User: The target is competence protein ComG from Exiguobacterium: MIVVTWILGASLFWYTDIERSTERLSRDILAIRFEAHLLVAKANCKAKAAVITRPTGTVSCRPLGSGTTEVEIRLVTGERHKEVIYFDE
The starting minibinder is: NEEEEEEEEEEEEELEEEELAEILEEFIEEAKILRQVRKIIRKAKKNGDELSDKELDKLEKLLDMLEKIQKKYKKKLSKIKKIFFLVLSQ

Folding the sequences together gives this model.
């Protein structure tokens, strides 16, 4: 009763923690892929139209004027992100 | 002996200690790789959002490794989840 109950409880807690960590890792990977492609955009799309194709995804830059550029990132896995970035002169 | 059939893709009801250790090792390896990835991104942000082609290629390779490990890990976790549900329902 006592020892077995504690072992089962600890096992359930560990399983739950592993599942949460796996889900968090998936979200972290996705966020990092977007952040990496934003760095590519910042390096290559200074207020100009561009499409940059990488094995992991594409970066599309569309200038909006006044030093701003709309960046659309499409990951190879299908996720998409749009962001407006501001370039200093 | 016991009927541990695999005529259907039935998950094994017993969990080997070695299999649990492998899952833990993969989880630890994933966390280690993620730390390297975060270090690269932090360094790039510190240096004015610049990433060399070499650093970018390394970053992409590390992320690909994480996805491969995650896929293998998810398959094993599904097996453990089934075992835990079986134990809990008793």
């Amino acid at each position: 009763m006592i020892v077995v109950t504690w072992i089962l409880g600890a096992s359930l807690f560990w399983y739950t923690d592993i599942e949460r960590s796996t889900e968090r890792l998936s979200r972290d990977i996705l966020a990092i892929r977007f952040e990496a492609h934003l760095l590519v955009a910042k390096a290559n799309c200074k207020a100009k139209a561009a499409v940059i194709t990488r094995p992991t995804g594409t970066v599309s830059c569309r200038p909006l004027g006044s030093g701003t550029t709309e960046v659309e990132i499409r990951l190879v896995t299908g996720e998409r992100h749009k962001e407006v970035i501001y370039f200093d002169e | 002996n016991e009927e541990e059939e695999e005529e259907e893709e039935e998950e094994e009801e017993e969990l080997e200690e070695e299999e649990l250790a492998e899952i833990l090792e993969e989880f630890i390896e994933e966390a280690k790789i993620l730390r390297q990835v975060r270090k690269i991104i932090r360094k790039a942000k510190k240096n004015g959002d610049e990433l060399s082609d070499k650093e970018l290629d390394k970053l992409e390779k590390l992320l690909d490794m994480l996805e491969k490990i995650q896929k293998k890990y998810k398959k094993k976790l599904s097996k453990i989840k089934k075992i835990f549900f079986l134990v809990l329902s008793q």
Where do they meet?

Advisor: The site is mostly helical, running from target Val4 to Ala43, with Arg54 on a strand and Thr56 in a loop. All structures and outcomes here are computed predictions, and none is measured.

User: What does the binder mutation Phe84→Leu do?

Advisor: Phe84 rests against target Ser11, Leu12 and Tyr15. Predicted binding is unchanged, so the starting sequence remains the working design. Leucine keeps only Ser11, while binder Leu88 reaches target Leu8, perhaps compensating.

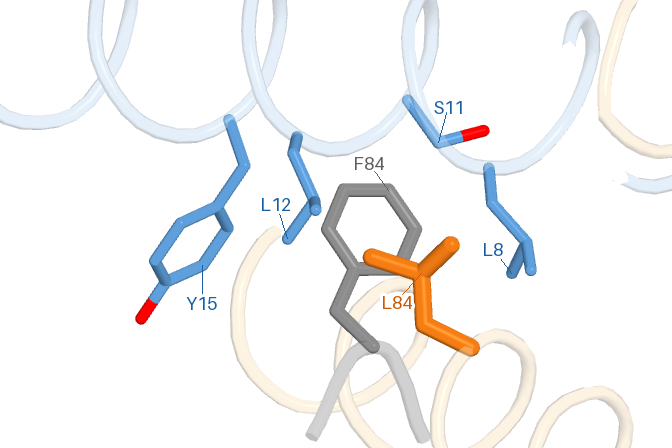
Phe84→Leu near target Ser11, Leu12 and Tyr15, with the old side chain gray, the new one orange and target residues blue. Each close-up shows one of several predicted models, with close polar atoms joined by dashes; the text follows the consensus of the predictions, so the two can differ.

User: And Lys76→Asp/Phe84→Tyr?

Advisor: Lys76 has no stable partner, while Phe84 has the contacts just described. The pair is predicted to be neutral and is dropped. Asp76 also stays free, and Tyr84 retains target Ser11 and Leu12.

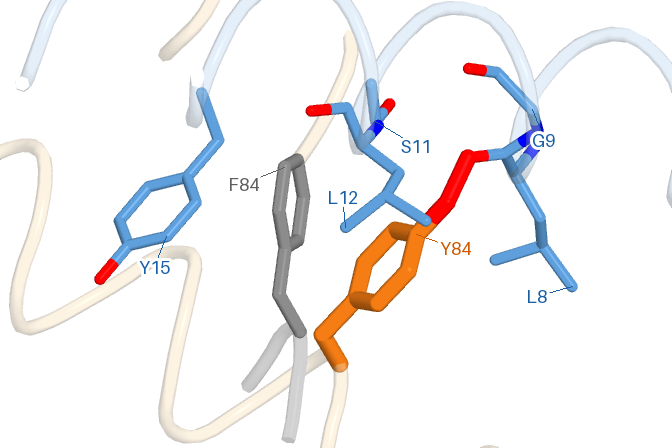
Phe84→Tyr beside target Leu8, Ser11, Leu12 and Tyr15.

User: What about Glu60→Pro?

Advisor: Glu60 forms a salt bridge with target Arg54 and a hydrogen bond with Thr56. The mutation is predicted to be deleterious and is discarded. The complex cannot be modelled reliably, but proline removes the charge and probably disturbs the binder's third helix.

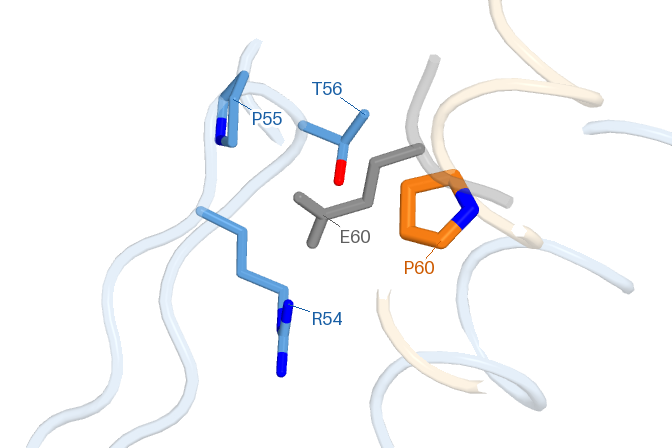
Glu60→Pro near target Arg54, Pro55 and Thr56.

User: How does Leu24→Lys fare?

Advisor: Leu24, in the second helix, makes no lasting target contact. Predicted binding is much stronger, and this becomes the working design. Lysine has no consistent partner either, so its own contacts don't explain the gain. The pose may adjust: binder Ile23 now meets target Trp14, Leu66 meets target Leu25, and Glu60 pairs with target Arg33.

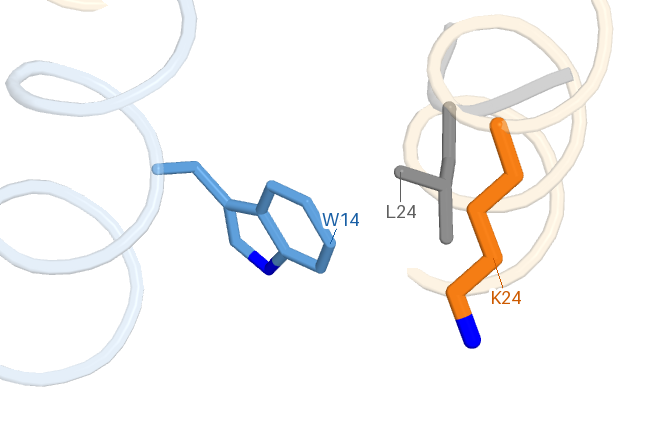
Leu24→Lys near target Trp14, with the old binder overlaid on the new pose.

User: What happens with Phe27→His/Leu56→Phe?

Advisor: Phe27 grazes target Asp17 and Ser21, and Leu56 lies against target Val40 and Arg54. The pair is predicted to improve binding and is carried forward. His27 hydrogen-bonds to Asp17, Phe56 extends to target Ala36 and His37, and binder Asp53 pairs with Arg54. A polar partner for the acid and broader packing could both help, but their effects aren't separated.

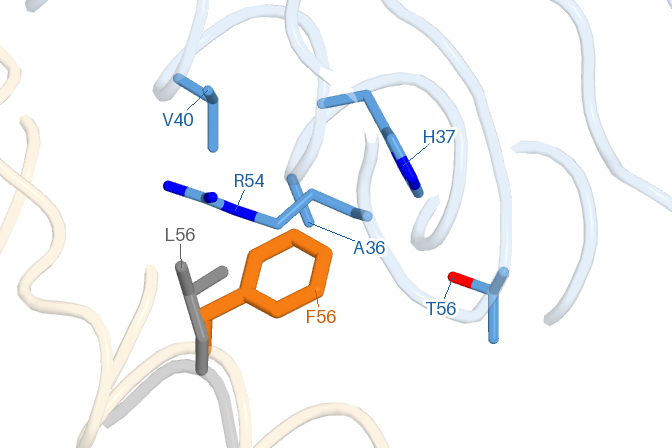
Leu56→Phe among target Ala36, His37, Val40, Arg54 and Thr56.

User: And Lys45→Arg?

Advisor: Lys45 makes a salt bridge to target Glu35. The swap is predicted to be neutral, so lysine stays. Arginine forms the same bridge, as expected with the charge preserved.

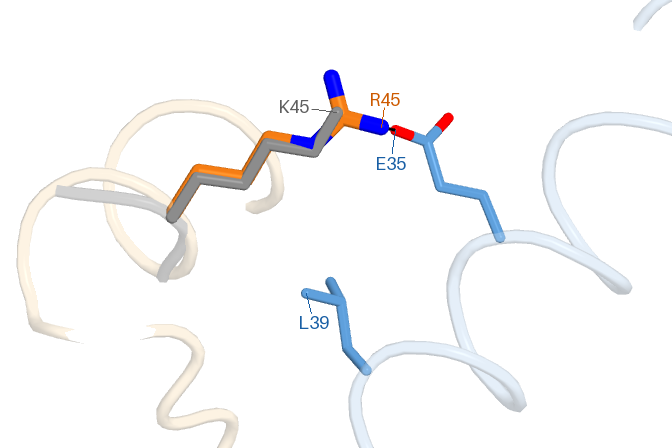
Lys45→Arg beside target Glu35 and Leu39.

User: What about Glu60→Thr/Leu66→Lys?

Advisor: Glu60 bonds with target Arg33 and Thr56, and Leu66 covers target Leu25 and Ile29. The pair is predicted to destabilize the complex greatly and is rejected. Thr60 merely touches Thr56, Lys66 brings a charge to the same hydrophobic patch, and binder His27 loses target Asp17. The missing salt bridge, the poorly suited lysine or both may be responsible.

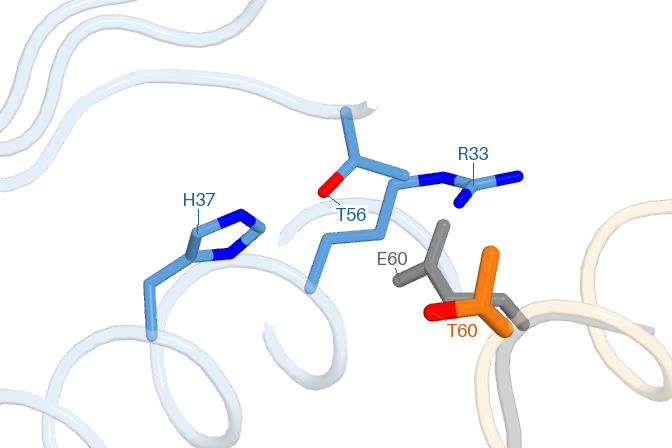
Glu60→Thr near target Arg33, His37 and Thr56.

User: How about Glu30→Ala/Leu51→Val?

Advisor: Glu30 pairs with target Arg24 and touches Leu25, while binder Leu51 sits against target Ala36 and Leu39. Predicted binding is far weaker, so neither is kept. Ala30 only brushes Leu25, Val51 hardly reaches Leu39, and binder contacts with target Trp14 and Asp17 are lost. Both replacements may be too short, though neither is tried alone.

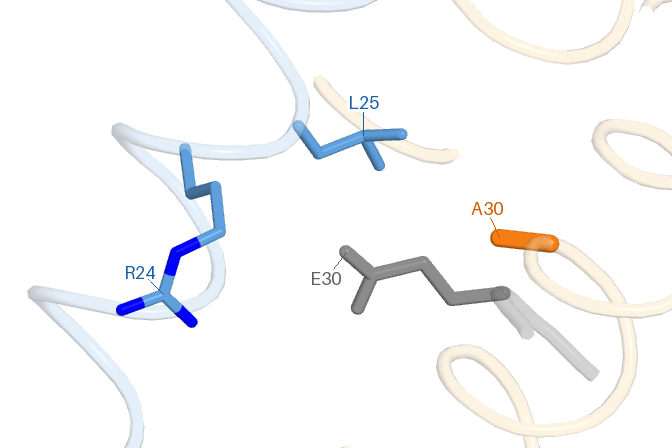
Glu30→Ala beside target Arg24 and Leu25.

User: What does Leu20→Met/Asp64→Glu do?

Advisor: Leu20 leans on target Trp14, and Asp64 pairs with target Arg33. Predicted binding is unchanged, as is the working design. Met20 keeps Trp14, but Glu64 loses the bridge, perhaps tolerably because other binder acids serve Arg33.

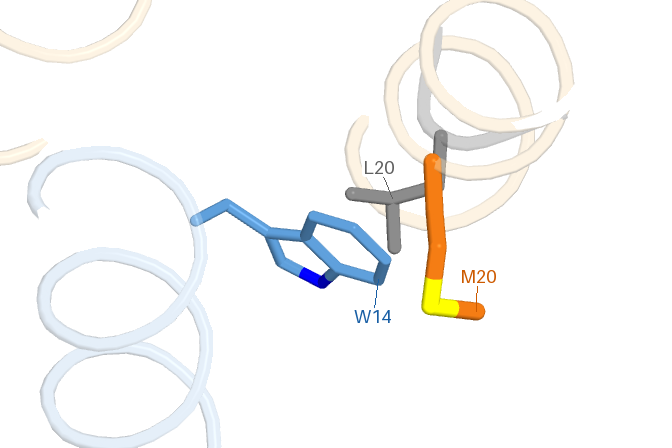
Leu20→Met next to target Trp14.

User: And Ile23→Thr/Lys45→Thr?

Advisor: Ile23 contacts target Trp14 and Ile18, and Lys45 pairs with target Glu35. This trial is predicted to be neutral and is set aside. Thr23 keeps Ile18 and hydrogen-bonds to Trp14, while Thr45 loses contact. The Glu35 bridge seems dispensable, unless the new bond offsets it.

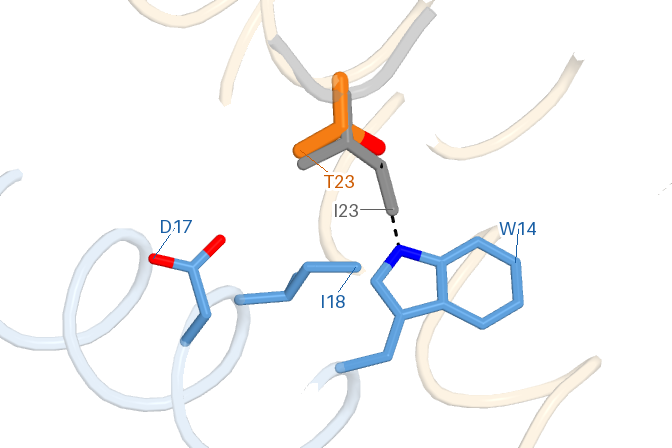
Ile23→Thr near target Trp14, Asp17 and Ile18.

User: What about Leu20→Val/Leu63→Ala?

Advisor: Leu20 touches target Trp14, and Leu63 lies across target Ile29, Ile32 and Arg33. The pair is predicted to be beneficial and joins the working design. Val20 keeps Trp14, and Ala63 only Arg33. Elsewhere, binder Leu15, His27 and Leu88 gain packing on target Trp14, Asp17 and Leu8, respectively. Smaller side chains may let the helices settle better, but neither mutation can be credited alone.

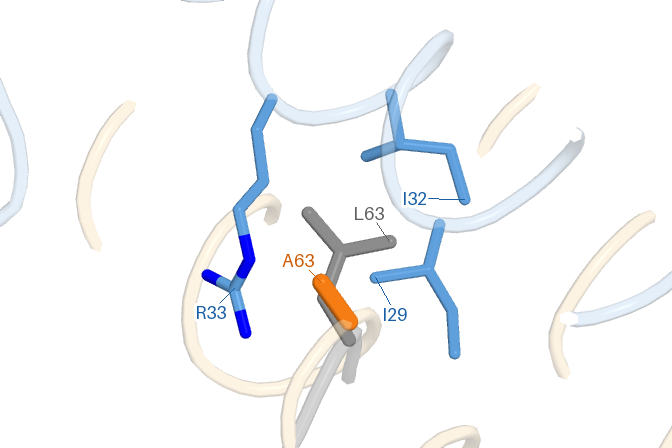
Leu63→Ala facing target Ile29, Ile32 and Arg33.

User: What does Phe84→Tyr do by itself?

Advisor: Phe84 now spans target Leu8, Ser11, Leu12 and Tyr15. Predicted binding is unchanged, so phenylalanine stays. Tyrosine gives up Leu8 and Tyr15 but hydrogen-bonds to the Leu12 backbone, possibly an even trade.

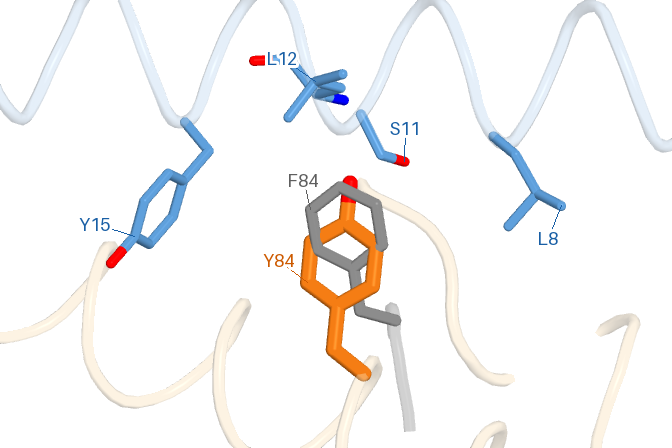
Phe84→Tyr among target Leu8, Ser11, Leu12 and Tyr15.

User: And Glu67→Asp/Leu77→Lys?

Advisor: Glu67 touches target Ile29 and pairs with Arg33, while Leu77 contacts target Tyr15, Ile18 and Glu19. The pair is predicted to be neutral and isn't adopted. Asp67 keeps only Ile29. Lys77 retains Tyr15 and Ile18, probably because its long carbon chain can stand in for leucine.

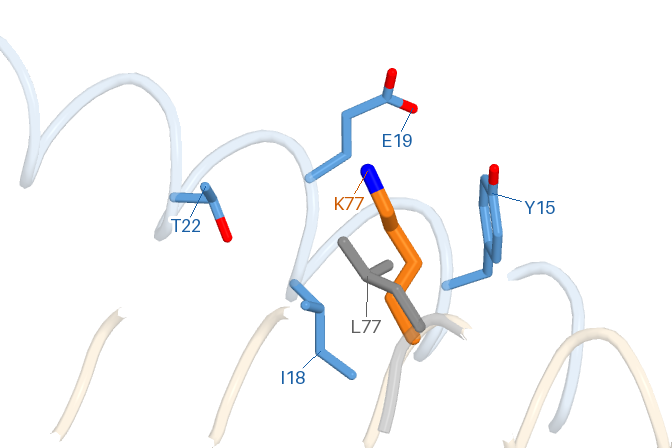
Leu77→Lys near target Tyr15, Ile18, Glu19 and Thr22.

User: How does Ile41→Phe/Leu77→Lys fare?

Advisor: Ile41 rests on target Glu35, and Leu77 sits as before. Predicted binding is about the same, so neither is retained. Phe41 adds target Ile32 and Leu39, and Lys77 pairs with target Glu19. Losing binder Lys45's bridge and some Phe84 packing may cancel those gains.

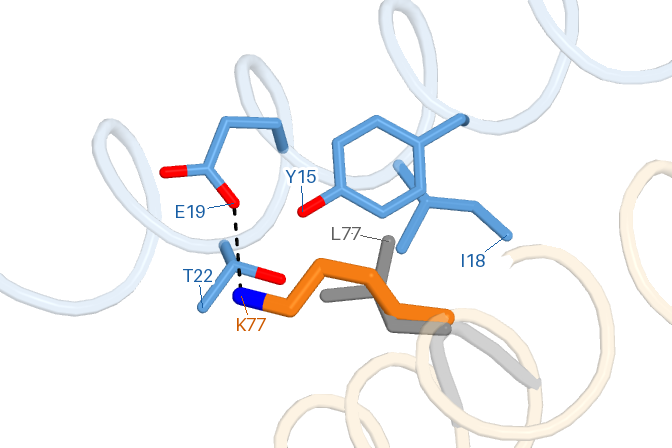
Leu77→Lys beside target Tyr15, Ile18, Glu19 and Thr22.

User: What about Lys45→Arg/Leu88→Ala?

Advisor: Lys45 pairs with target Glu35, and Leu88 touches target Leu8. Predicted binding is unchanged, and the working design stands. Arg45 preserves the bridge, while Ala88 loses contact, suggesting that this packing at the helix end contributes little.

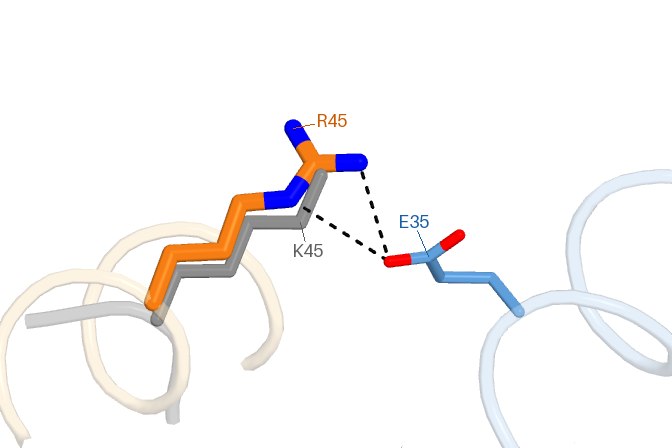
Lys45→Arg next to target Glu35.

User: And Gln70→Thr/Leu77→Lys?

Advisor: Gln70 hydrogen-bonds to target Ser26 and the Thr22 backbone, and touches Leu25. Leu77 contacts target Tyr15, Ile18 and Glu19. The pair is predicted to be neutral and is left out. Thr70 only skims the surface, and Lys77 keeps Tyr15 and Ile18. New target contacts from binder Glu9 and Glu16 may make up for the lost bonds.

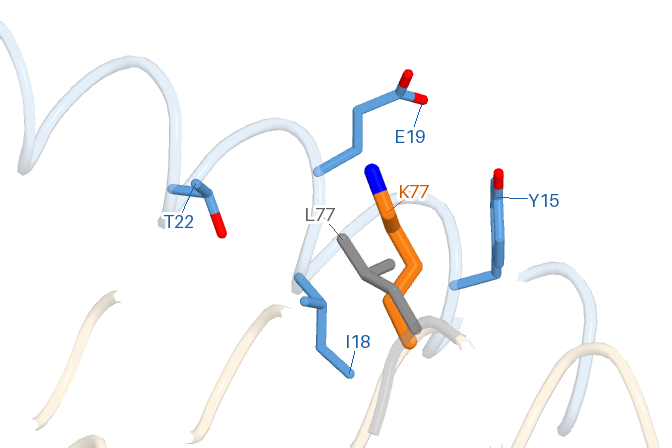
Leu77→Lys with target Tyr15, Ile18, Glu19 and Thr22.

User: What happens with Glu30→Tyr/Leu59→Val?

Advisor: Glu30 pairs with target Arg24 and touches Leu25, but lies near the like-charged Asp28. Leu59 contacts target Ala36. Predicted binding is unchanged, so both original residues stay. Tyr30 lies along Arg24 and Leu25, hydrogen-bonding to Asp28 and the Leu25 backbone, while Val59 makes only faint contact. Tyrosine's reach may make up for the salt bridge, as alanine's could not.

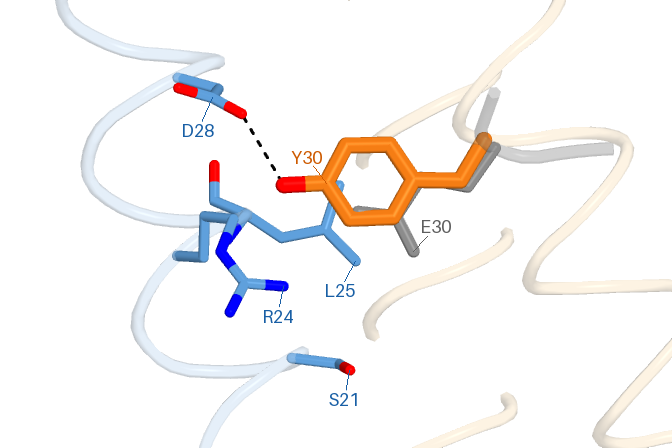
Glu30→Tyr among target Ser21, Arg24, Leu25 and Asp28.

User: And Glu13→Lys/Glu67→Val?

Advisor: Glu13, in a loop, scarcely reaches target Ile7, and Glu67 contacts target Ile29 and Arg33. This pair is predicted to be neutral and isn't kept. Lys13 lies against target Trp6 and Ile7, and Val67 keeps Ile29. As with aspartate, losing this Arg33 bridge appears tolerable.

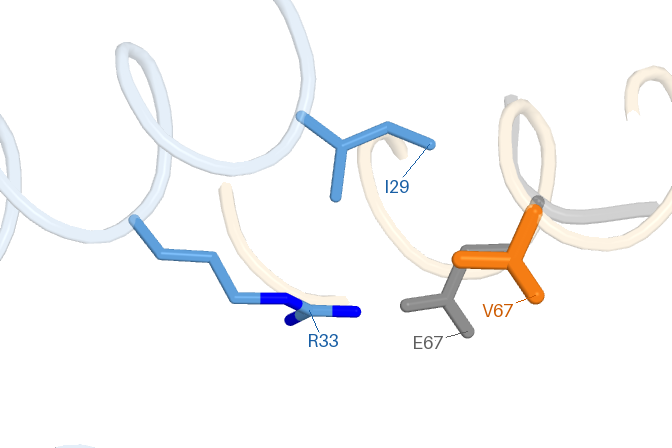
Glu67→Val near target Ile29 and Arg33.

User: Which design is best overall?

Advisor: The one carrying Leu20→Val/Leu24→Lys/Phe27→His/Leu56→Phe/Leu63→Ala: NEEEEEEEEEEEEELEEEEVAEIKEEHIEEAKILRQVRKIIRKAKKNGDELSDKEFDKLEKLADMLEKIQKKYKKKLSKIKKIFFLVLSQ
Its predicted binding is much stronger than the start's, and its interface is confidently modelled. In this model, Lys24 does rest against target Trp14.

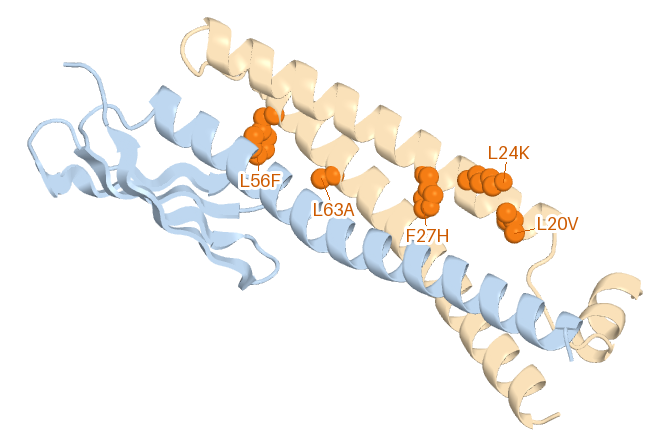
The final complex, target pale blue and binder pale orange, with side chains that differ from the start as orange spheres.

User: So what does this target want from a binder?

Advisor: The predictions favor a long, largely hydrophobic contact face supported by polar pairs. Binder Val20, Ile23 and Lys24 gather at target Trp14, with His27 bonding to Asp17. Lysine over leucine at 24 is the clearest single gain.

Further along, they favor hydrophobic Leu66 on target Leu25 and Ile29, Leu51 on Ala36 and Leu39, and aromatic Phe56 by His37 and Val40. Glutamate at binder 60 suits target Arg33 and Thr56, a long side chain at 30 suits Arg24 and Leu25, and 63 can be small. Most of these preferences come from paired mutations, so individual credit is uncertain.

Binder positions 45, 67, 77 and 84 accept several side chains, and extra contacts alone don't ensure stronger predicted binding. The predictions disfavor proline at 60, threonine there combined with lysine at 66, and shortening 30 and 51 together.